The target is succinate–CoA ligase from Actinomycetota.

Target sequence: MDQAERDELTGIYRDARMIAVVGASADPAKAAHQIPLYLQQQGYRIRPVNPRGGELFGEPVATTLSEVAGPVDVVDVFRPAAEAAGIARQAVAIGAKVLWLQLGIADDEARRIAEEAGLTVVMDRCMLAVHRELGLGPLRAAA

Starting binder: DDDDYDSEDDYDNMFVRRFARRLRRKMRQHGVSDPGNIDAEGDRLFDPRERRYYREYMEIYGDSFRRRLRRYLQ

In silico complex, binder last:
């Protein structure tokens, strides 16, 4: 990871407070559960999104991204690449700042949609792994 | 019932299976028969993208990732 990329990614974590997690899972064995839990433990507010609804991480689960209450800084995506462009449109519509496609997910159309609307796009990276690689620690500690 | 995110198209199942198939092909090409040596052979078998994937998944799952890979490599 070069210094320019390191600086950009660090800025994302430093500025973020609320992360909407599209495809959040109730199954504690899955990445879509463990990664949002880790980010919550680091001080980020998690807004889980899953059509099944319910509660996760002590938060109500929105059935669609448009139903997430409050401003969203990062939209963190655990859905197949074929869904990514639609999710990018929703992220733009709610005024998110970052579209983050998790490790193994990349889509050029989703990137185009988000970037043309002014969002920063990260693809094919794990938010947990990048946070640890940057050595940031919990939000207050990292400041 | 496509509202179930634990279906065949769910993130973890798709990614782990694709990674395991790719790894199995590489193990066969290099004469590696025992997935228990994944850590020892990883620096030799993996290209840079595969190393990043393996490292990032190990951050999430730790040792259970290796167990999941072995199950899929059978």
């Amino acid at each position: 990871m070069d210094q320019a990329e390191r600086d950009e990614l660090t800025g994302i974590y430093r500025d973020a407070r609320m992360i909407a997690v599209v495809g959040a899972s109730a199954d504690p064995a899955k990445a879509a559960h463990q990664i949002p839990l880790y980010l919550q433990q680091q001080g980020y507010r998690i807004r889980p999104v899953n059509p099944r609804g319910g509660e996760l991480f002590g938060e109500p689960v929105a059935t669609t991204l448009s139903e997430v209450a409050g401003p969203v800084d990062v939209v963190d995506v655990f859905r197949p690449a074929a869904e990514a462009a639609g999710i990018a449109r929703q992220a733009v519509a709610i005024g998110a700042k970052v579209l983050w496609l998790q490790l193994g997910i990349a889509d050029d159309e989703a990137r185009r949609i988000a970037e043309e609307a002014g969002l920063t796009v990260v693809m094919d990276r794990c938010m947990l792994a990048v946070h640890r690689e940057l050595g940031l620690g919990p939000l207050r500690a990292a400041a | 019932d496509d509202d179930d995110y634990d279906s065949e198209d769910d993130y973890d199942n798709m990614f782990v299976r694709r990674f395991a198939r790719r790894l199995r092909r590489k193990m066969r090409q290099h004469g590696v028969s025992d997935p228990g040596n994944i850590d020892a052979e990883g620096d030799r078998l993996f290209d840079p993208r595969e190393r990043r994937y393996y490292r990032e998944y190990m951050e999430i799952y730790g040792d259970s990732f290796r167990r999941r890979l072995r199950r899929y490599l059978q």

All structures and binding outcomes here are computed predictions rather than measurements.

Ile60Val in the binder is predicted to bind better than the starting design. On the binder's third helix, isoleucine rests against the target's Ala31, Gln34, Ile35 and Cys126. Valine, one carbon smaller, keeps Ala31 and Ile35, which suggests that a compact hydrophobic group fits this spot more comfortably. This variant becomes the incumbent, the best design so far and the base for further edits.

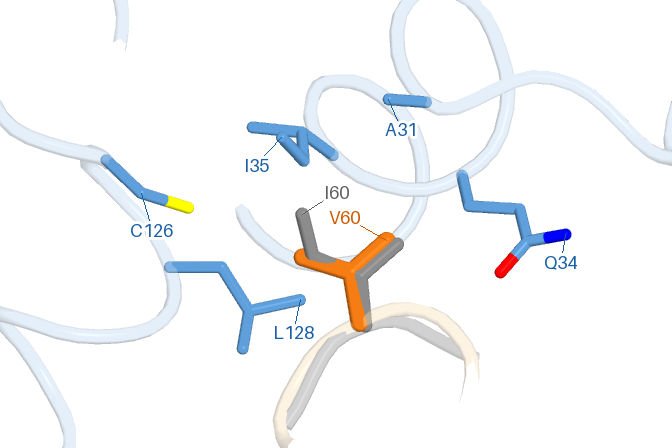
Ile60Val beside target Ala31, Gln34, Ile35, Cys126 and Leu128, with the old side chain gray, the new one orange and target residues blue. Here and below, any dashes link polar atoms that lie close in one sampled model; the discussion ignores those that don't recur across predictions.

Asp3His is computed to be neutral for binding. The aspartate, in the binder's opening loop, forms a salt bridge with target Arg52, which histidine only grazes. Binder Tyr5 also slips off target Pro51 and Arg79. These losses apparently cost little, but with nothing gained, the incumbent stays.

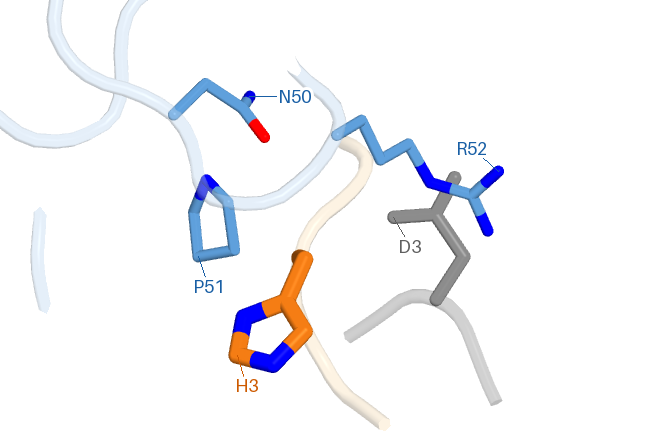
Asp3His near target Asn50, Pro51 and Arg52, with the old binder overlaid on the new pose.

The Arg49Phe variant is expected to associate far less readily than the incumbent and is dropped. Arginine reaches from the third helix to form a salt bridge with target Asp124. Phenylalanine has no charge to offer, and the variant cannot be placed reliably on the target, so that pairing may help anchor the helix.

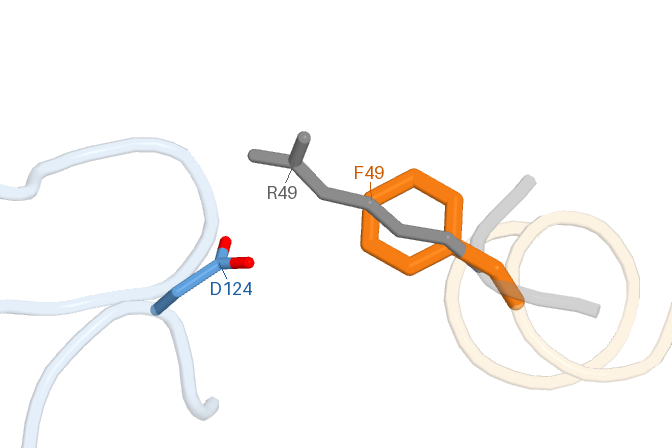
Arg49Phe shown with target Asp124.

With Asp10Tyr applied, predicted binding is reduced, and the aspartate is retained. Its salt bridge from the opening loop to target Lys30 disappears, while the neutral tyrosine finds no lasting partner. Next door, binder Tyr11 loses contact with target Phe78 and Gln102, along with its hydrogen bond to the Leu103 backbone. The salt bridge may help hold this stretch in position.

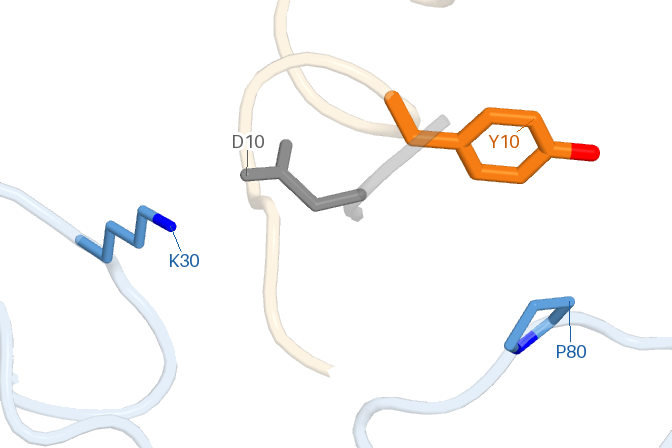
Asp10Tyr shown with target Lys30 and Pro80.

Asp12Tyr gives a poorer predicted binder than the incumbent and is set aside. In the first helix, aspartate lies against target Lys30 and hydrogen-bonds to the Ala31 backbone. The much bulkier tyrosine makes no consistent contact, and the binder shifts. Its loop picks up contacts with target Pro80, Phe78 and Lys30, but these seem not to repay the loss of binder Asp10's salt bridge and part of Tyr11's packing.

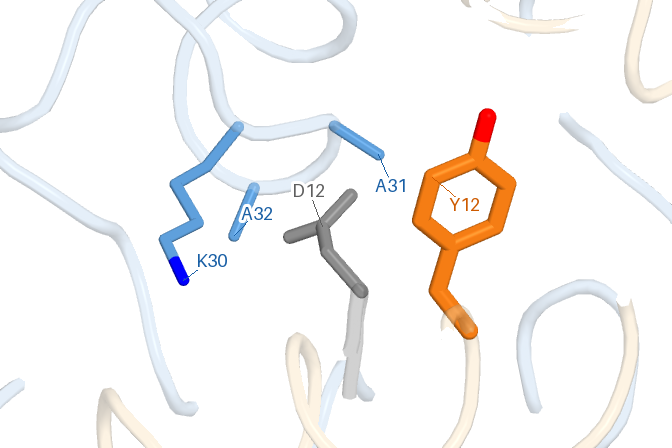
Asp12Tyr shown with target Lys30, Ala31 and Ala32.

Asp12Gln is modelled as unfavorable for binding, so the incumbent stands. Glutamine is polar, yet it also loses the contacts with target Lys30 and Ala31. Binder Asp10 again gives up its salt bridge, and Tyr11 its hydrogen bond to target Leu103. A short carboxylate, well suited to accepting a backbone hydrogen bond, appears to be what position 12 needs.

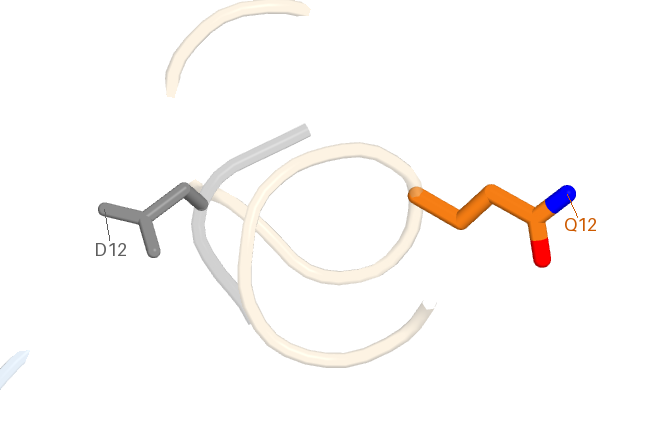
Asp12Gln with the old binder overlaid on the new pose and no target residue close enough to draw.

The Arg52Asp variant is predicted to associate far less readily and is discarded. The binder's Arg52, on the third helix, holds target Asp124 through both a salt bridge and a backbone hydrogen bond, while lying against Arg125 despite their shared charge. With aspartate, no dependable binding arrangement emerges, plausibly because attraction to Asp124 turns into repulsion.

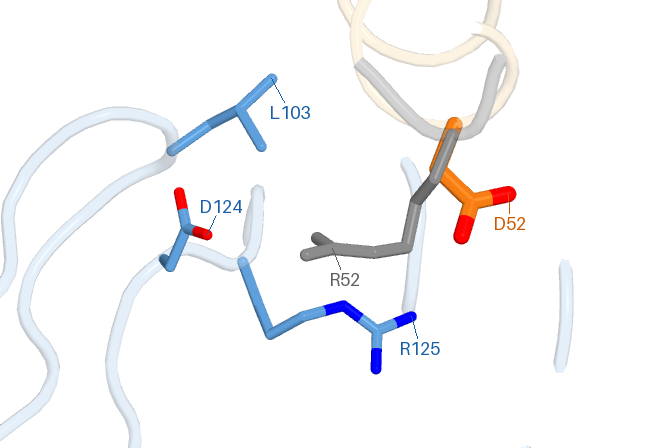
Binder edit Arg52Asp shown with target Leu103, Asp124 and Arg125.

With Tyr61Leu applied, binding is expected to be enhanced. Tyrosine on the third helix touches target Lys30, Ala31 and Gln34 and hydrogen-bonds to the Ala31 backbone. Leucine keeps only Lys30 and Gln34, and a few contacts elsewhere lapse, but binder Tyr57 now reaches Ala31. The smaller side chain may let the helix settle differently, though the contacts do not clearly explain the gain. The edit joins the incumbent.

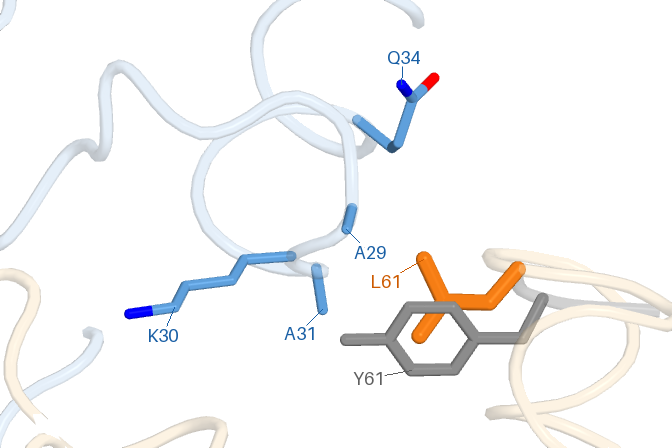
Tyr61Leu shown with target Ala29, Lys30, Ala31 and Gln34.

Asp6Glu makes a far poorer predicted binder and is not kept. In the incumbent, this loop aspartate hydrogen-bonds to target Ser25. Glutamate, longer by one methylene, trades that bond for a salt bridge with target Lys30 and contact with target Arg52, and comes close to the negatively charged Asp27. The repulsion and lost hydrogen bond may outweigh the new pairing.

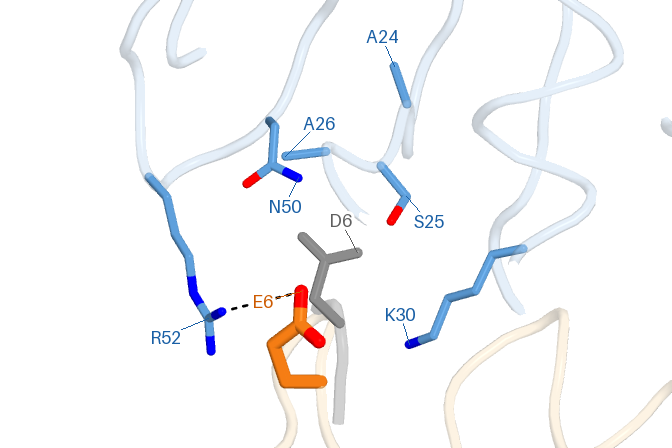
Asp6Glu among target Ala24, Ser25, Ala26, Lys30, Asn50 and Arg52.

Glu56Ile is computed to be strongly unfavorable for binding and is rejected. Glutamate on the third helix nestles among target Leu103, Cys126 and Ala129 and hydrogen-bonds to the Cys126 backbone. Isoleucine's side chain cannot make that bond and keeps only Ala129. The binder shifts, and its Arg52 loses the hydrogen bond to target Asp124, suggesting that the glutamate helps align the helix.

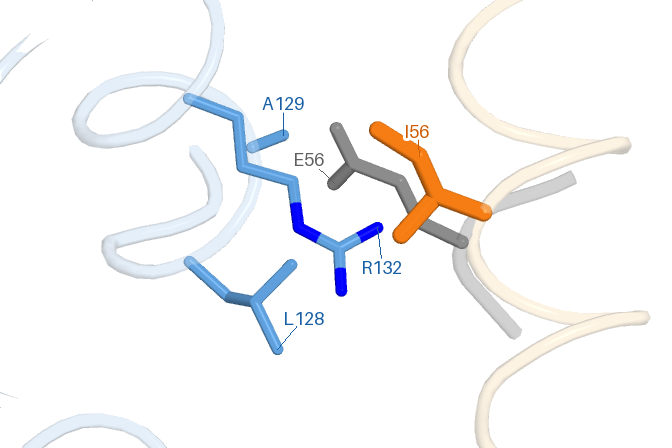
Glu56Ile near target Leu128, Ala129 and Arg132, with the old binder overlaid on the new pose.

The Glu59Arg variant is expected to associate much less readily, leaving the incumbent unchanged. One helical turn beyond position 56, glutamate leans on target Ala129, whereas arginine finds no stable contact. Binder Glu56 also loses its hold on target Cys126. Repulsion is a plausible cause, since target Arg132, which pairs with Glu59 in the starting design, lies nearby.

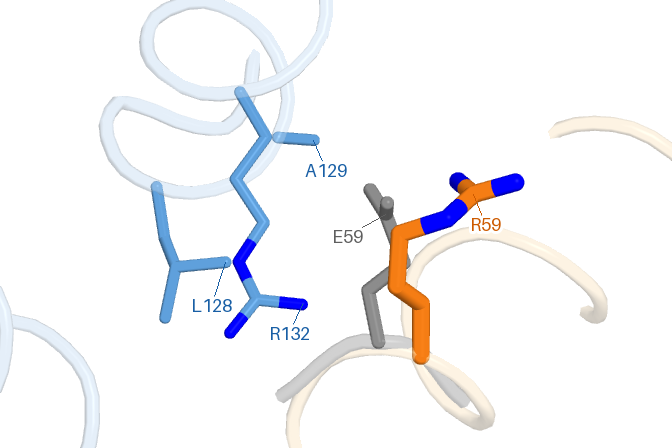
Glu59Arg shown with target Leu128, Ala129 and Arg132.

With Asp10Thr applied, modelled binding is sharply reduced, and the edit is dropped. The uncharged threonine merely brushes target Lys30, and binder Tyr53 loses contact with target Gly104. Since both a small and a large neutral residue do poorly here, the missing salt bridge is a likelier cause than bulk.

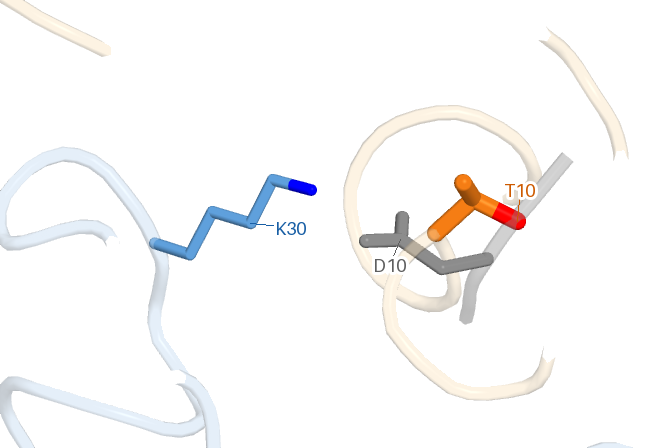
Asp10Thr shown with target Lys30.

Asp10Glu is predicted to bind far more weakly than the incumbent and is also dropped. Glutamate keeps the charge but loses the salt bridge to target Lys30, lying instead against Pro80 and near the acidic Glu83. Binder Glu59 regains its pairing with target Arg132, but binder Arg52 and Glu56 lose their hydrogen bonds to the target backbone. Position 10 seems to need aspartate's reach as well as its charge.

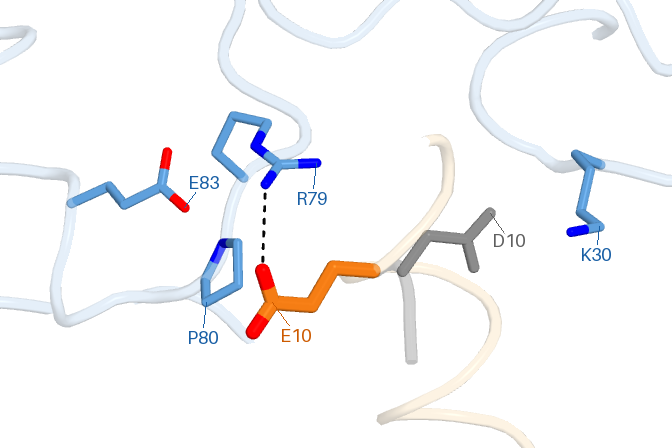
Asp10Glu shown with target Lys30, Arg79, Pro80 and Glu83.

Tyr53Gln is modelled as favorable for binding and is carried forward. Tyrosine on the third helix covers target Leu103, Gly104 and Asp124 and hydrogen-bonds to Asp124. The slimmer glutamine preserves that bond and the Leu103 contact. Meanwhile, binder Tyr11 gains packing against target Gln102 and Leu103, and binder Met14 against Pro80. Removing the ring may give the first helix room to settle.

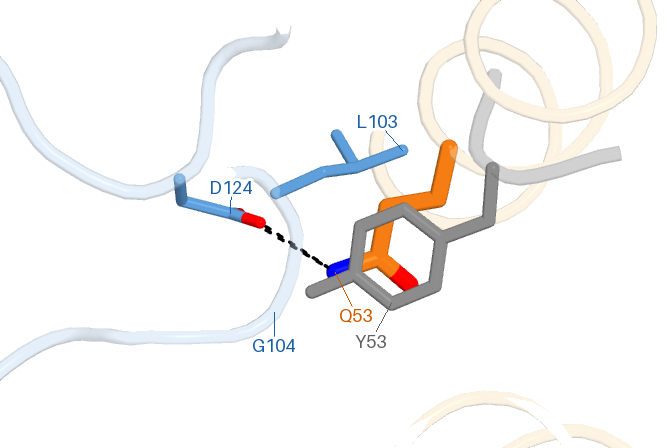
Tyr53Gln shown with target Leu103, Gly104 and Asp124.

The Glu56Tyr variant is expected to associate far less readily, so glutamate stays. In this incumbent, it forms a salt bridge with target Arg125 as well as the bond to the Cys126 backbone. Tyrosine leaves the binder with no reliable placement. Like isoleucine, it lacks the carboxylate that this site appears to depend on.

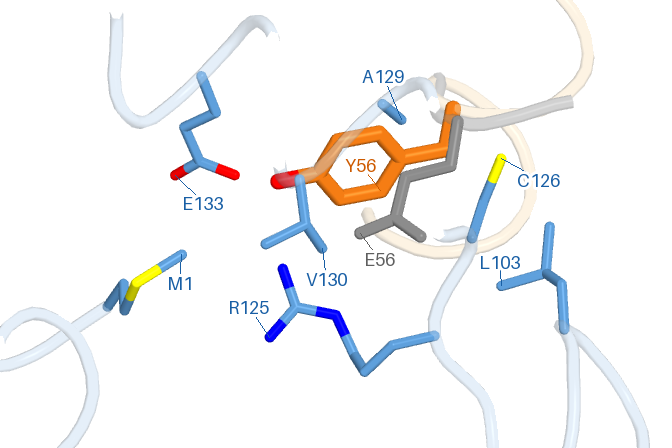
Glu56Tyr overlaid on the earlier design's pose, with target residues including Leu103, Arg125, Cys126, Ala129 and Glu133.

With Gly42Val applied, predicted binding is enhanced, and the variant becomes the incumbent. Neither residue makes lasting contact with the target from this position in the second helix, although binder Leu61 regains its contact with target Lys30. Replacing a flexible glycine might steady the fold, but the contacts alone do not establish a reason.

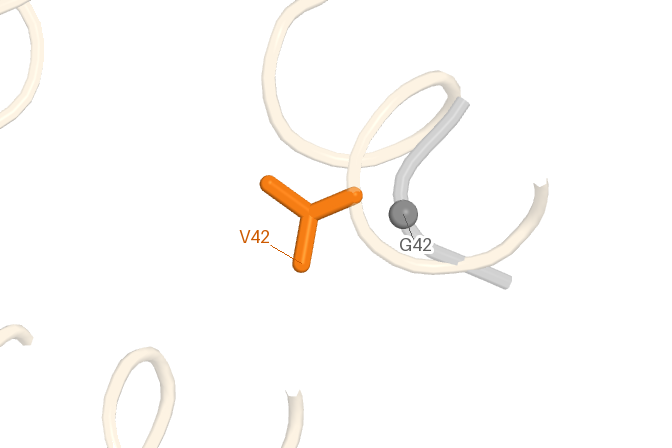
Gly42Val, with no target residue close enough to draw.

Tyr57Met is predicted to bind on par with the incumbent, which is retained. Methionine touches target Ala31 and Leu103 from the third helix just as tyrosine does, suggesting that hydrophobic coverage matters more here than the ring. Elsewhere, binder Arg68 gains a hydrogen bond to the backbone of target Ala29, while binder Leu61 lets go of Lys30.

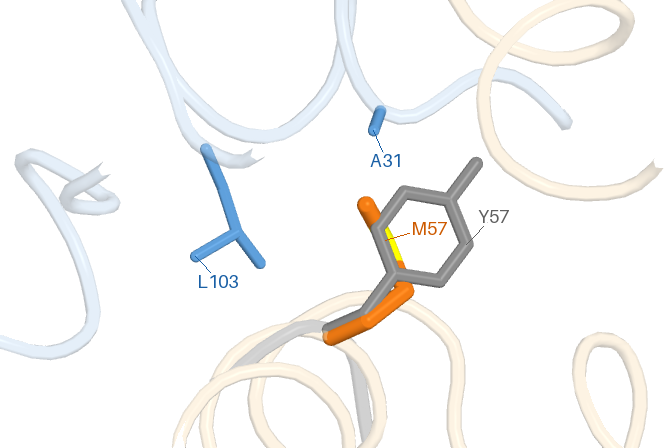
Tyr57Met shown with target Ala31 and Leu103.

The best design overall is Gly42Val + Tyr53Gln + Ile60Val + Tyr61Leu, which has a confidently modelled interface and is predicted to bind far better than the start.

Final binder: DDDDYDSEDDYDNMFVRRFARRLRRKMRQHGVSDPGNIDAEVDRLFDPRERRQYREYMEVLGDSFRRRLRRYLQ

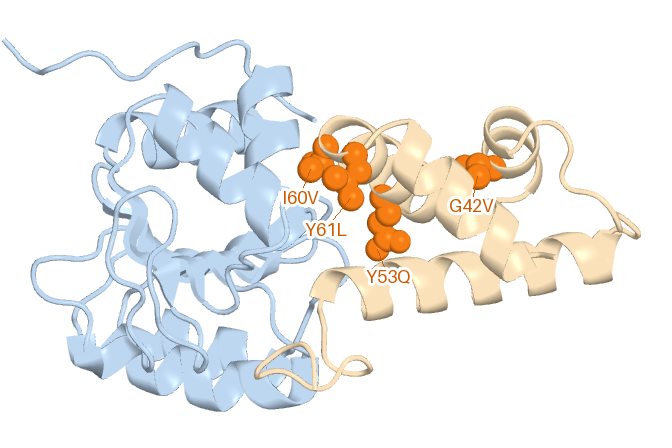
The final complex, with the target pale blue, the binder pale orange and side chains that differ from the start as orange spheres.

Against this target, the predictions favor precisely placed charges around a hydrophobic center. On one side, the binder does best with short aspartates at positions 6, 10 and 12, facing the target's Ser25, Lys30 and Ala31 region. On the other, it needs arginines at 49 and 52 for target Asp124, glutamate at 56 for target Arg125 and the Cys126 backbone, and glutamate at 59 near target Arg132. Between them, binder Tyr11, Phe15 and a tyrosine or methionine at 57 cover target Leu103.

The predictions also prefer modest side chains along the third helix, with a hydrogen-bonding glutamine at 53, valine at 60 and leucine at 61, and they prefer valine to glycine at 42, away from the interface. They argue against neutralizing or reversing the key charges, and even against lengthening the binder's Asp6 or Asp10 to glutamate.